Designing an antibody Fv against bacterial HPr

The target is HPr, a small phosphocarrier protein of the bacterial sugar phosphotransferase system. The site is a patch of helices and loops where exposed hydrophobic side chains lie among basic ones.

Target sequence: MFPKKQPILLPERQKPQPQCGGREQFMKQFVYTITDENGIHARPAGQLVQAAKAYESEITLTKGDKTASAKKLFALMGLGVKQGDPVTVTVEGSDEAEAAAGVEAFLKANL

Starting Fv: VH: QITLKESGPTLVKPTQTLTLTCTFSGFSPDYPVGLDSWIRQPPGKALEWLASIDKVDWKIYNPSLKSRLTVTKDTSKNQVVLTMTNMDPVDTATYYCARALSTESIYWGQGTLVTVSS VL: DIQMTQSPSSLSTSVGDRVTITCRASQDILNELAWYQQKPGKAPKLLIYDATSLQSGVASRFSGSGSGTDFTFTISSLQPEDVATYFCQQLDSLPWTFGQGTKLEIK

Predicted starting complex, target first:
């Protein structure tokens, strides 16, 4: 006879529990429309790389058929993103919530 | 049809200022991004990055040489200019300009040898 | 600054031999490494980007491997036209830096 004693209170941000066969939780993903009149040019691309390298997560930007890691300056530049282009940001990793929020804040402030 | 061409003096005396011009041809005028760079190679030695400048006049310099370098651009002439002060014989090198659009789209000029001697 | 240490500094071998050249970065540069071929009096020619990706128009006998700090460039079967200096470049952090090169000769 095993009485269940303690309810386990989850933090206000829920941590998903592992389960057989995986989780329903996906990577973080959002779309951002670039507002900078010069698109993703070298200076903001370099600053984004620096911000992205602070996170463990894989962070990628996708425009059309092209995808680039946010941790690689020349790959970001090679996307050819212009003002008004939507980019899909995909974040996956141990700190994906923090990384997604950080990258979105960066984009809003700088691009 | 895409070309980069370095021009400027081939012989400079110690203490003089070197000015080199890179002229770009054949690039689309409305491409969104690019980083233009000056790189030098002393005879028999490794390449050394000097300075870069982007489409919106953002400039970056090799910290070891920053006090001697100025990079500027003239978009109307499709030109990027490097100025290097107080030249010394150790600055003898082939000077290249380059334009990077992506990791696999990097265009180099033919290079110009600059000799610094009395 | 990230130091790129390349080995060997020179290599003399025979047509048809396998050539291996290494670069070691002083800190983690992920896969942000390029390999160049440079013939005397010519601009560097990009062979490999992102450590392992073959540039368009480059012969398949050239390859690259590695990530992090240790990288290898290989010519699977040396051809006479491959006589050149080969060097690596890191593109991870400013200032971008280059290996000192490996002069490849045919004996």
């Amino acid at each position: 006879m095993f009485p269940k004693k303690q309810p386990i209170l989850l933090p206000e941000r829920q941590k998903p529990q592992p389960q057989c066969g995986g989780r329903e939780q996906f990577m973080k993903q959002f779309v951002y429309t670039i507002t900078d009149e010069n698109g993703i040019h070298a200076r903001p691309a370099g600053q984004l790389v620096q911000a992205a390298k602070a996170y463990e997560s894989e962070i990628t930007l996708t425009k059309g058929d092209k995808t680039a890691s946010a941790k690689k300056l020349f790959a970001l530049m090679g996307l050819g993103v212009k003002q008004g282009d939507p980019v899909t940001v995909t974040v996956e990793g141990s700190d994906e919530a923090e990384a997604a929020a950080g990258v979105e804040a960066f984009l809003k402030a700088n691009l | 049809q895409i070309t980069l061409k370095e021009s400027g003096p081939t012989l400079v005396k110690p203490t003089q200022t070197l000015t080199l011009t890179c002229t770009f041809s054949g690039f689309s005028p409305d491409y969104p991004v690019g980083l233009d760079s000056w790189i030098r190679q002393p005879p028999g030695k490794a390449l050394e990055w000097l300075a870069s400048i982007d489409k919106v006049d953002w400039k970056i310099y090799n910290p070891s040489l920053k006090s001697r370098l100025t990079v500027t651009k003239d978009t109307s002439k499709n030109q990027v200019v490097l100025t290097m002060t107080n030249m010394d014989p150790v600055d003898t090198a082939t000077y290249y300009c380059a334009r990077a659009l992506s990791t696999e789209s990097i265009y180099w000029g033919q290079g110009t040898l600059v000799t610094v001697s009395s | 600054d990230i130091q790129m240490t390349q080995s060997p500094s020179s290599l003399s071998t025979s047509v048809g031999d396998r050539v291996t050249i290494t670069c070691r970065a002083s800190q983690d540069i992920l896969n942000e490494l390029a390999w160049y071929q440079q013939k005397p009096g010519k601009a560097p020619k990009l062979l490999i980007y992102d450590a392992t990706s073959l540039q368009s128009g480059v012969a398949s006998r050239f390859s690259g491997s590695g990530s992090g700090t240790d990288f290898t460039f290989t010519i699977s079967s040396l051809q006479p036209e491959d006589v050149a200096t080969y060097f690596c470049q890191q593109l991870d952090s400013l200032p971008w830096t280059f290996g000192q090169g490996t002069k490849l000769e045919i004996k």

H: and L: mark heavy- and light-chain residues, and unprefixed residues belong to HPr. Numbering runs sequentially along each chain instead of following an antibody scheme. All structures and binding outcomes here come from a prediction model, not from measurement.

At the start, H:L35, H:A100, H:T103, L:L91 and L:W96 surround F74. CDR-H2 meets N38, H41, A42 and R43, while L:D50 and L:D92 form salt bridges with K72 and K53, respectively. Each mutant is built from and compared with the best design so far, called the working design.

1. H:G34N replaces a CDR-H1 glycine that grazes M77, and H:W58E replaces a CDR-H2 tryptophan lying against A42 and R43. The pair is predicted to improve binding and enters the working design. H:E58 rests on H41 and R43 and forms a salt bridge with the arginine, while H:N34 holds no lasting contact. The Fv shifts, bringing H:P32 onto G78, H:V33 onto F74 and H:D54 into a hydrogen bond with the A42 backbone. The salt bridge is a tempting explanation, but this mutant cannot separate the swaps.

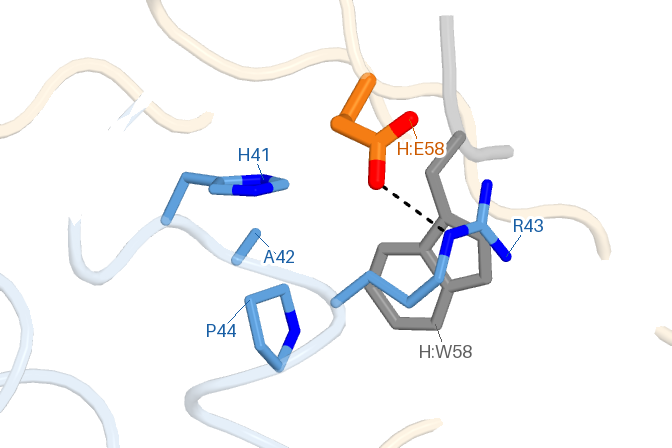
H:W58E beside H41, A42, R43 and P44, with the old side chain gray, the new one orange and target residues blue. Each close-up shows one of several predicted models, with close polar atoms joined by dashes; a bond that most other predictions lack is treated as absent in the text.

2. H:T103N changes a CDR-H3 threonine resting on F74, and L:D92L changes the CDR-L3 aspartate paired with K53. Predicted affinity is far lower, so neither is kept. H:N103 only brushes F74, and L:L92 leans on K71 with the salt bridge gone. Either loss could be responsible, and new links from L:E32 to K72 and L:S93 to K53 apparently fail to compensate.

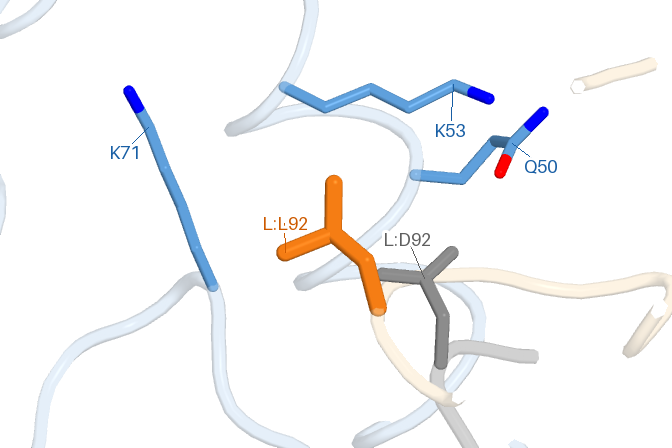
L:D92L with Q50, K53 and K71.

3. H:S102L in CDR-H3 and L:I29V in CDR-L1 alter residues in faint contact with F74 and K53, respectively. This mutant badly underperforms in silico and is dropped. The Fv docks differently, with H:L102 against G46, Q47 and Q50, its backbone hydrogen-bonded to Q47, and L:V29 off the target. The larger leucine may favor a competing placement.

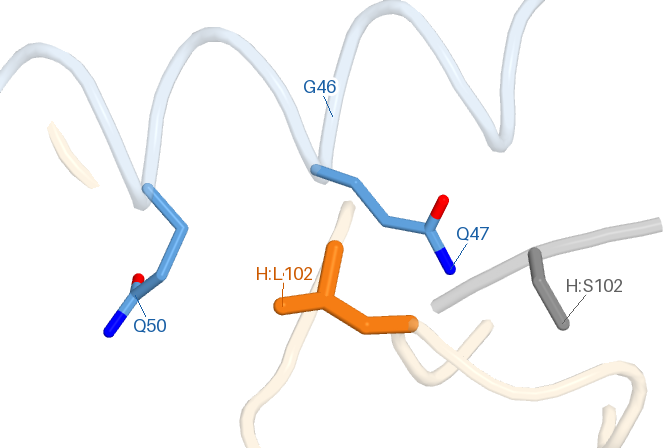
H:S102L near G46, Q47 and Q50, with the old binder overlaid on the new pose.

4. H:P32L, H:V56L and L:D92G replace the proline on G78, the CDR-H2 valine on N38 and H41, and the charged partner of K53. The mutant is predicted to bind more weakly and is set aside. H:L32 touches G80 instead, H:L56 keeps only N38, and L:G92 offers K53 just a backbone hydrogen bond. Losing the charge pair plausibly contributes, though so may the altered heavy-chain packing.

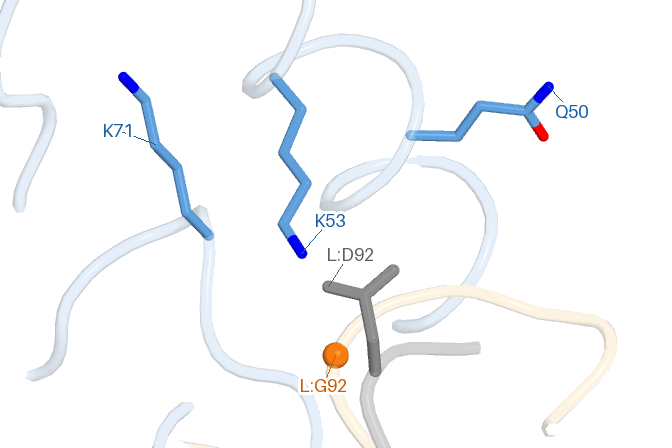
L:D92G with Q50, K53 and K71.

5. H:P32L now comes with L:I29L and L:N31Y. Beforehand, the proline sits on G78, the isoleucine skims K53 and the asparagine hydrogen-bonds to K72. These swaps are expected to reduce affinity sharply and are discarded. In a shifted pose, H:L32 again meets G80, L:L29 grazes K72 and L:Y31 finds no stable partner. A tyrosine may be too long to reproduce the asparagine's bond, but its effect is not isolated.

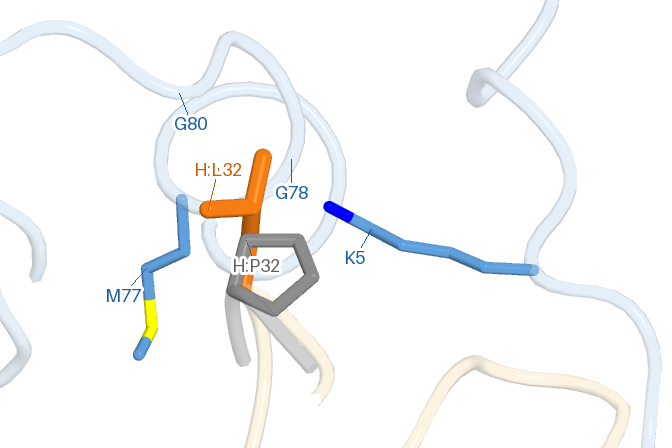
H:P32L near M77, G78 and G80, with the old binder overlaid on the new pose.

6. H:V33W enlarges a CDR-H1 valine lying on F74 and M77, while L:L91I reshapes a CDR-L3 leucine at the edge of F74. Together they are predicted to impair binding severely, and the working design stands. H:W33 keeps the valine's partners, adds G78 and hydrogen-bonds to the M77 backbone, and L:I91 closes on F74. Yet the pose shifts and H:P32 leaves G78, so fitting the indole may cost more than its contacts return.

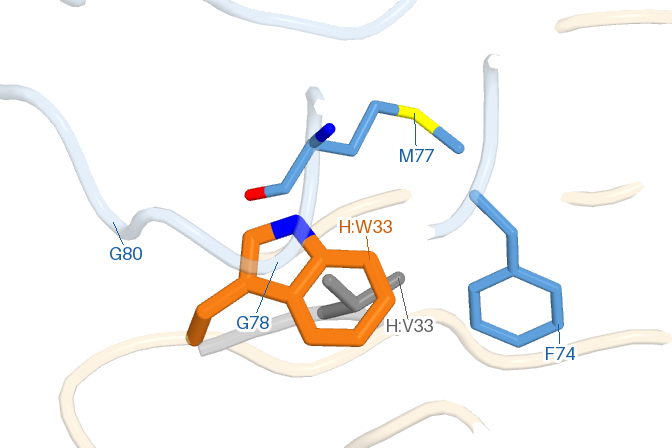
H:V33W with F74, M77, G78 and G80.

7. L:E32Y and L:S93Y put tyrosines in place of a glutamate lying along K72 and a serine just reaching Q50. Predicted affinity is much lower, and both are rejected. The model cannot place this Fv reliably, so there are no new contacts to interpret. Added bulk or the loss of negative charge beside a lysine are possible causes.

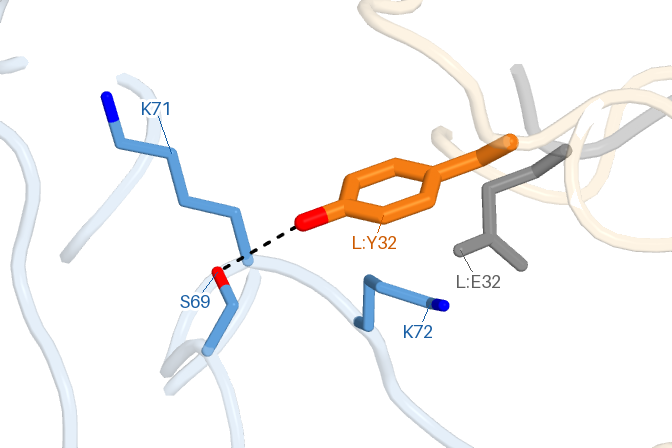
L:E32Y with S69, K71 and K72.

8. H:P32H, L:D92W and L:W96A change the residues that meet G78, K53 and F74, respectively. The mutant is predicted to bind far more weakly and goes no further. H:H32 touches G78 and G80. L:W92 lies against K53 and bonds to it through the backbone, but cannot pair with its charge, and L:A96 falls short of the target. The likeliest costs are the missing salt bridge and the aromatic cover taken from F74.

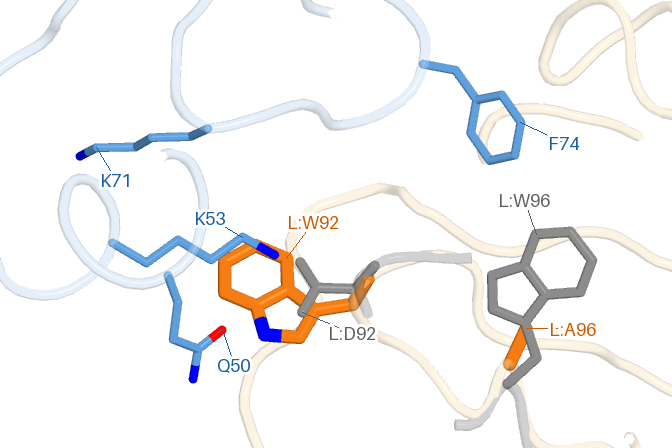
L:D92W and L:W96A with Q50, K53, K71 and F74.

9. H:E58W alone restores the original tryptophan where glutamate contacts H41 and forms a salt bridge with R43. It outperforms the working design in silico and takes its place. The ring returns to A42 and R43, and H:D54 gains a hydrogen bond to H41. Broad packing probably serves better here than a charge pair competing with water. The design now differs from the start only by H:G34N, which therefore earns credit for the earlier gain, although no direct contact explains it.

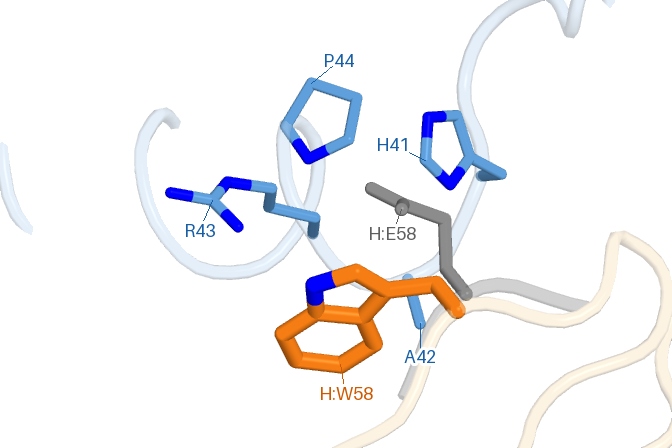
H:E58W with H41, A42, R43 and P44.

10. L:S93T adds a methyl group to a CDR-L3 serine that lightly touches Q50 and L73. Predicted affinity is essentially unchanged, and the working design stays. L:T93 hydrogen-bonds to Q50, perhaps merely replacing a similar bond to water.

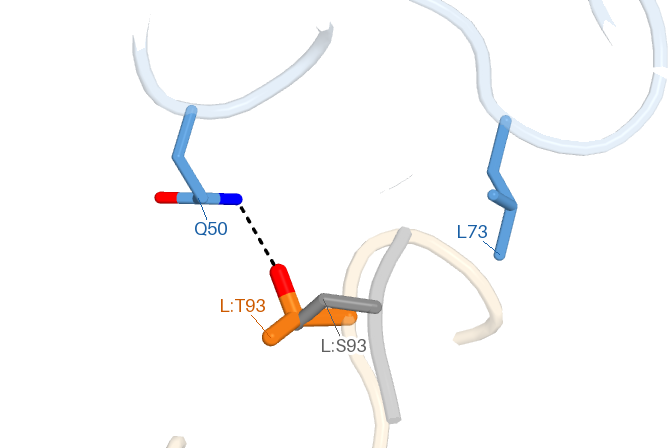
L:S93T with Q50 and L73.

11. H:D57N neutralizes a CDR-H2 aspartate that has no regular partner on HPr. The mutant performs about equally in silico and is not adopted. The asparagine also stays clear of the target, suggesting that this charge matters little.

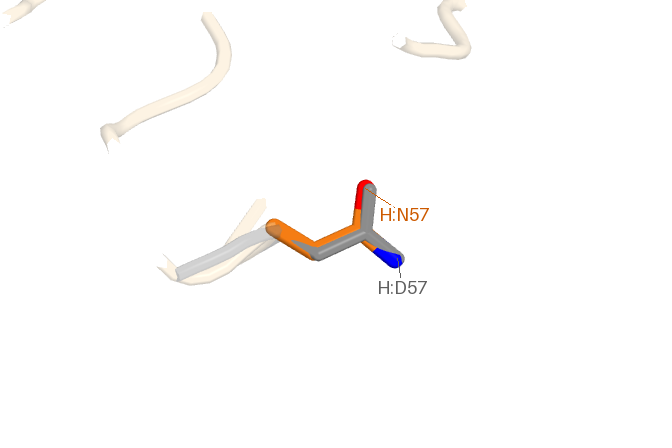
H:D57N, with no target residue near enough to draw.

12. L:L91M puts a flexible, unbranched side chain where leucine skims L73 and F74. The swap is expected to leave affinity about level, so leucine remains. Methionine settles against F74, but that ring already has several neighbors and may gain little from another.

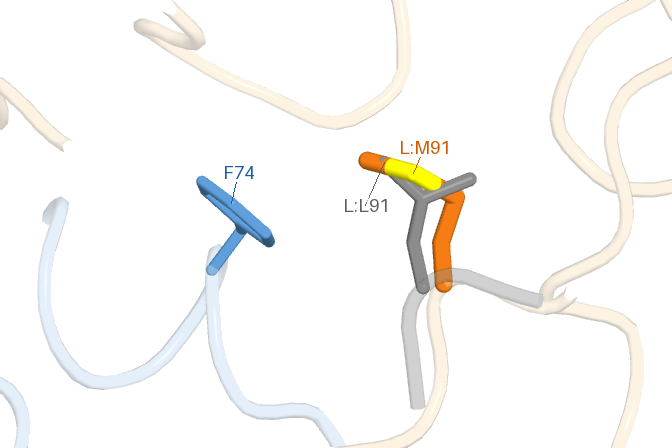
L:L91M beside F74.

13. H:D54M replaces the CDR-H2 aspartate that rests on A42 and hydrogen-bonds to H41 and the A42 backbone, while L:L91T replaces the leucine bordering L73 and F74. The pair is predicted to impair binding greatly and is abandoned. No dependable docking emerges. Methionine cannot reproduce the carboxylate's hydrogen bonds, making it a reasonable suspect, though a polar threonine beside the hydrophobic patch could also hurt.

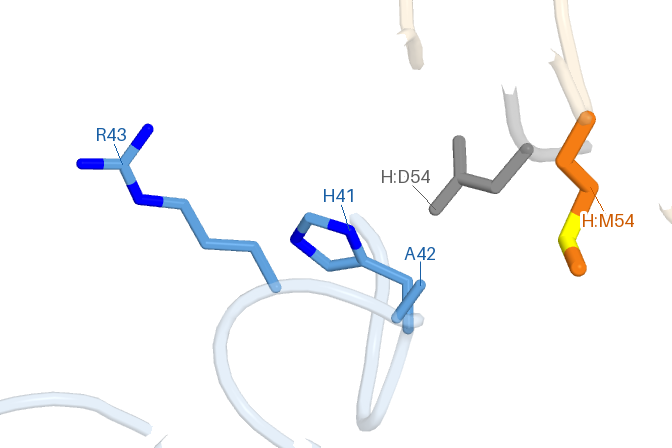
H:D54M near H41, A42 and R43, with the mutant overlaid on the earlier design's pose.

14. H:V33I lengthens the valine on F74 and M77, and L:N31S shortens the asparagine bonded to K72. Predicted affinity is far lower, and neither swap survives. H:I33 adds G78 to its partners, L:S31 still bonds to K72, and L:D50 gains a salt bridge to that lysine. The losses lie elsewhere: H:D54 with H41, L:L30 with K72, and the L:D28 backbone with K53. Even conservative swaps may disturb the wider fit, though the contacts do not clearly explain so large a drop.

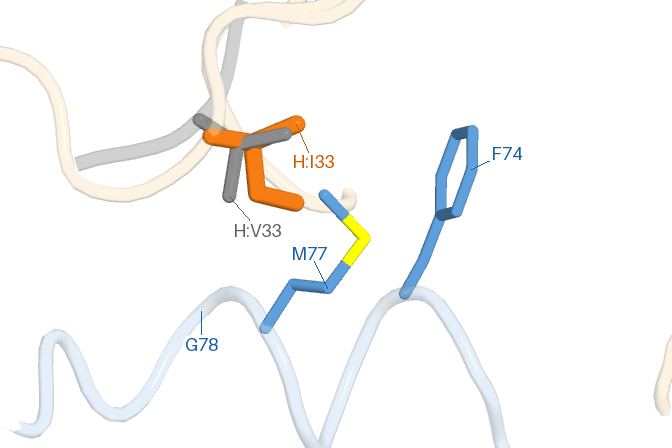
H:V33I with F74, M77 and G78.

15. H:L35V trims a CDR-H1 leucine on F74, and L:D28Y changes a CDR-L1 aspartate whose backbone bonds to K53. The mutant is predicted to bind about as tightly as the working design, which is retained. Both contacts persist, although L:W96 loses F74. Valine seems to be an adequate hydrophobic substitute, and a backbone bond need not depend on its side chain.

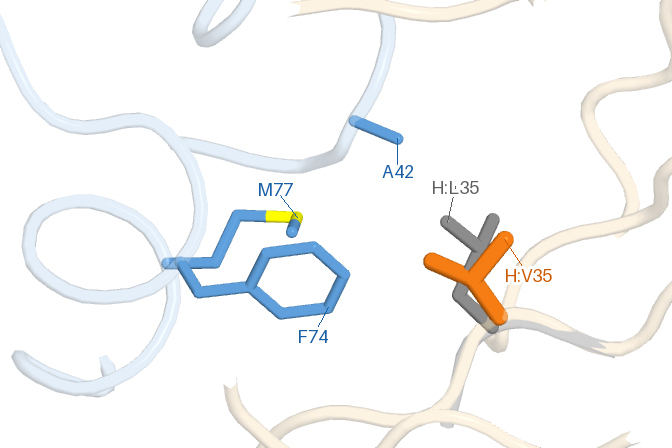
H:L35V with A42, F74 and M77.

16. H:D54N turns the aspartate bonded to H41 and A42 into an amide, while L:L30I alters a CDR-L1 leucine spanning K71 and K72. The result underperforms by a wide margin in silico and is dropped. The Fv adopts another pose, with H:N54 bonded to the M77 backbone and L:I30 only brushing K53. Together with mutant 13, this suggests that the carboxylate helps position the Fv, although neither mutant tests it alone.

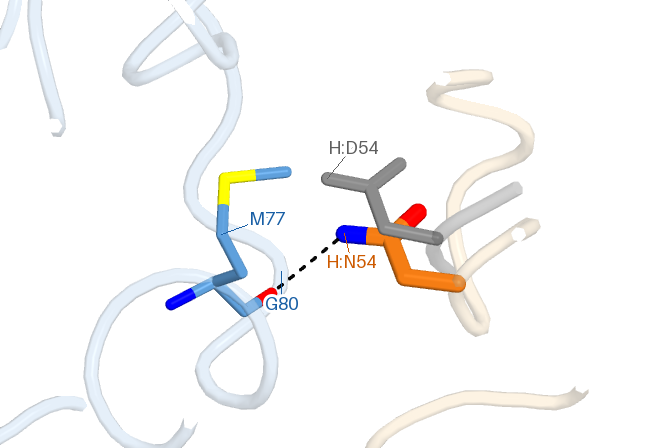
H:D54N near M77 and G80, with the old binder overlaid on the new pose.

17. H:I60L in CDR-H2 joins L:S93T and L:P95L in CDR-L3. Of the old residues, only the serine reaches HPr, grazing Q50 and L73. The combination is expected to enhance affinity and becomes the working design. Neither new leucine holds a target contact, and L:T93 just skims L73, but the unchanged L:L94 now nestles against A42 and L73. Removing the adjacent proline may let that loop settle differently. L:S93T alone is neutral, so the gain probably needs at least one of the leucine swaps.

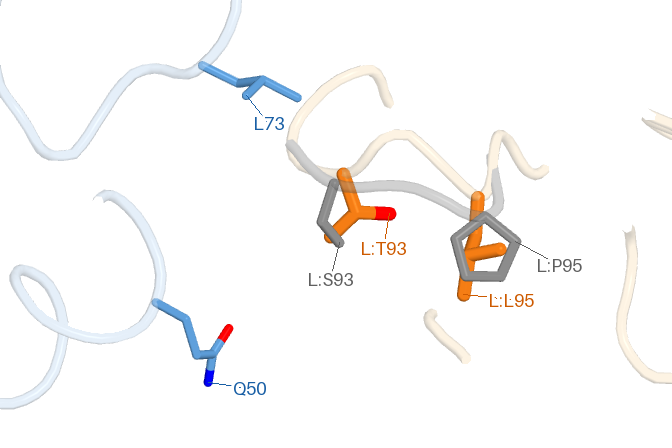
L:S93T and L:P95L with Q50 and L73.

Mutant 17 is the best design overall. It carries H:G34N, H:I60L, L:S93T and L:P95L, has a confidently modelled interface, and is predicted to bind far more tightly than the starting Fv.

Final Fv: VH: QITLKESGPTLVKPTQTLTLTCTFSGFSPDYPVNLDSWIRQPPGKALEWLASIDKVDWKLYNPSLKSRLTVTKDTSKNQVVLTMTNMDPVDTATYYCARALSTESIYWGQGTLVTVSS VL: DIQMTQSPSSLSTSVGDRVTITCRASQDILNELAWYQQKPGKAPKLLIYDATSLQSGVASRFSGSGSGTDFTFTISSLQPEDVATYFCQQLDTLLWTFGQGTKLEIK

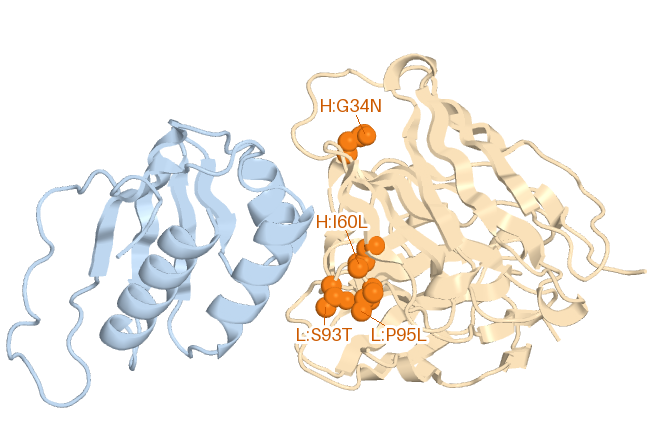
The final complex, with HPr pale blue, the Fv pale orange and side chains that differ from the start as orange spheres.

Against this face of HPr, the predictions favor a snug, largely hydrophobic cradle around F74, formed by compact H:V33, H:A100 and H:T103, aliphatic H:L35 and aromatic L:W96, with L:L94 covering nearby L73 and A42. On one flank they favor the H:D54 carboxylate bonded to H41 and the A42 backbone, H:V56 against N38 and H41, and tryptophan over glutamate at H:58. On the lysine-rich flank they favor acidic L:D92 facing K53, with aliphatic L:L30, hydrogen-bonding L:N31 and acidic L:E32 around K72. Residues without direct contacts also deserve attention, as asparagine at H:34 shows.

The predictions disfavor mutants that enlarge H:P32 or H:V33, remove the charge from H:D54 or L:D92, strip the ring from L:W96, or disturb the residues around K72. Most of those swaps come in combinations, so individual blame remains uncertain. Extra contacts alone are a poor guide, and the favored designs keep the cradle and both flanks engaged together.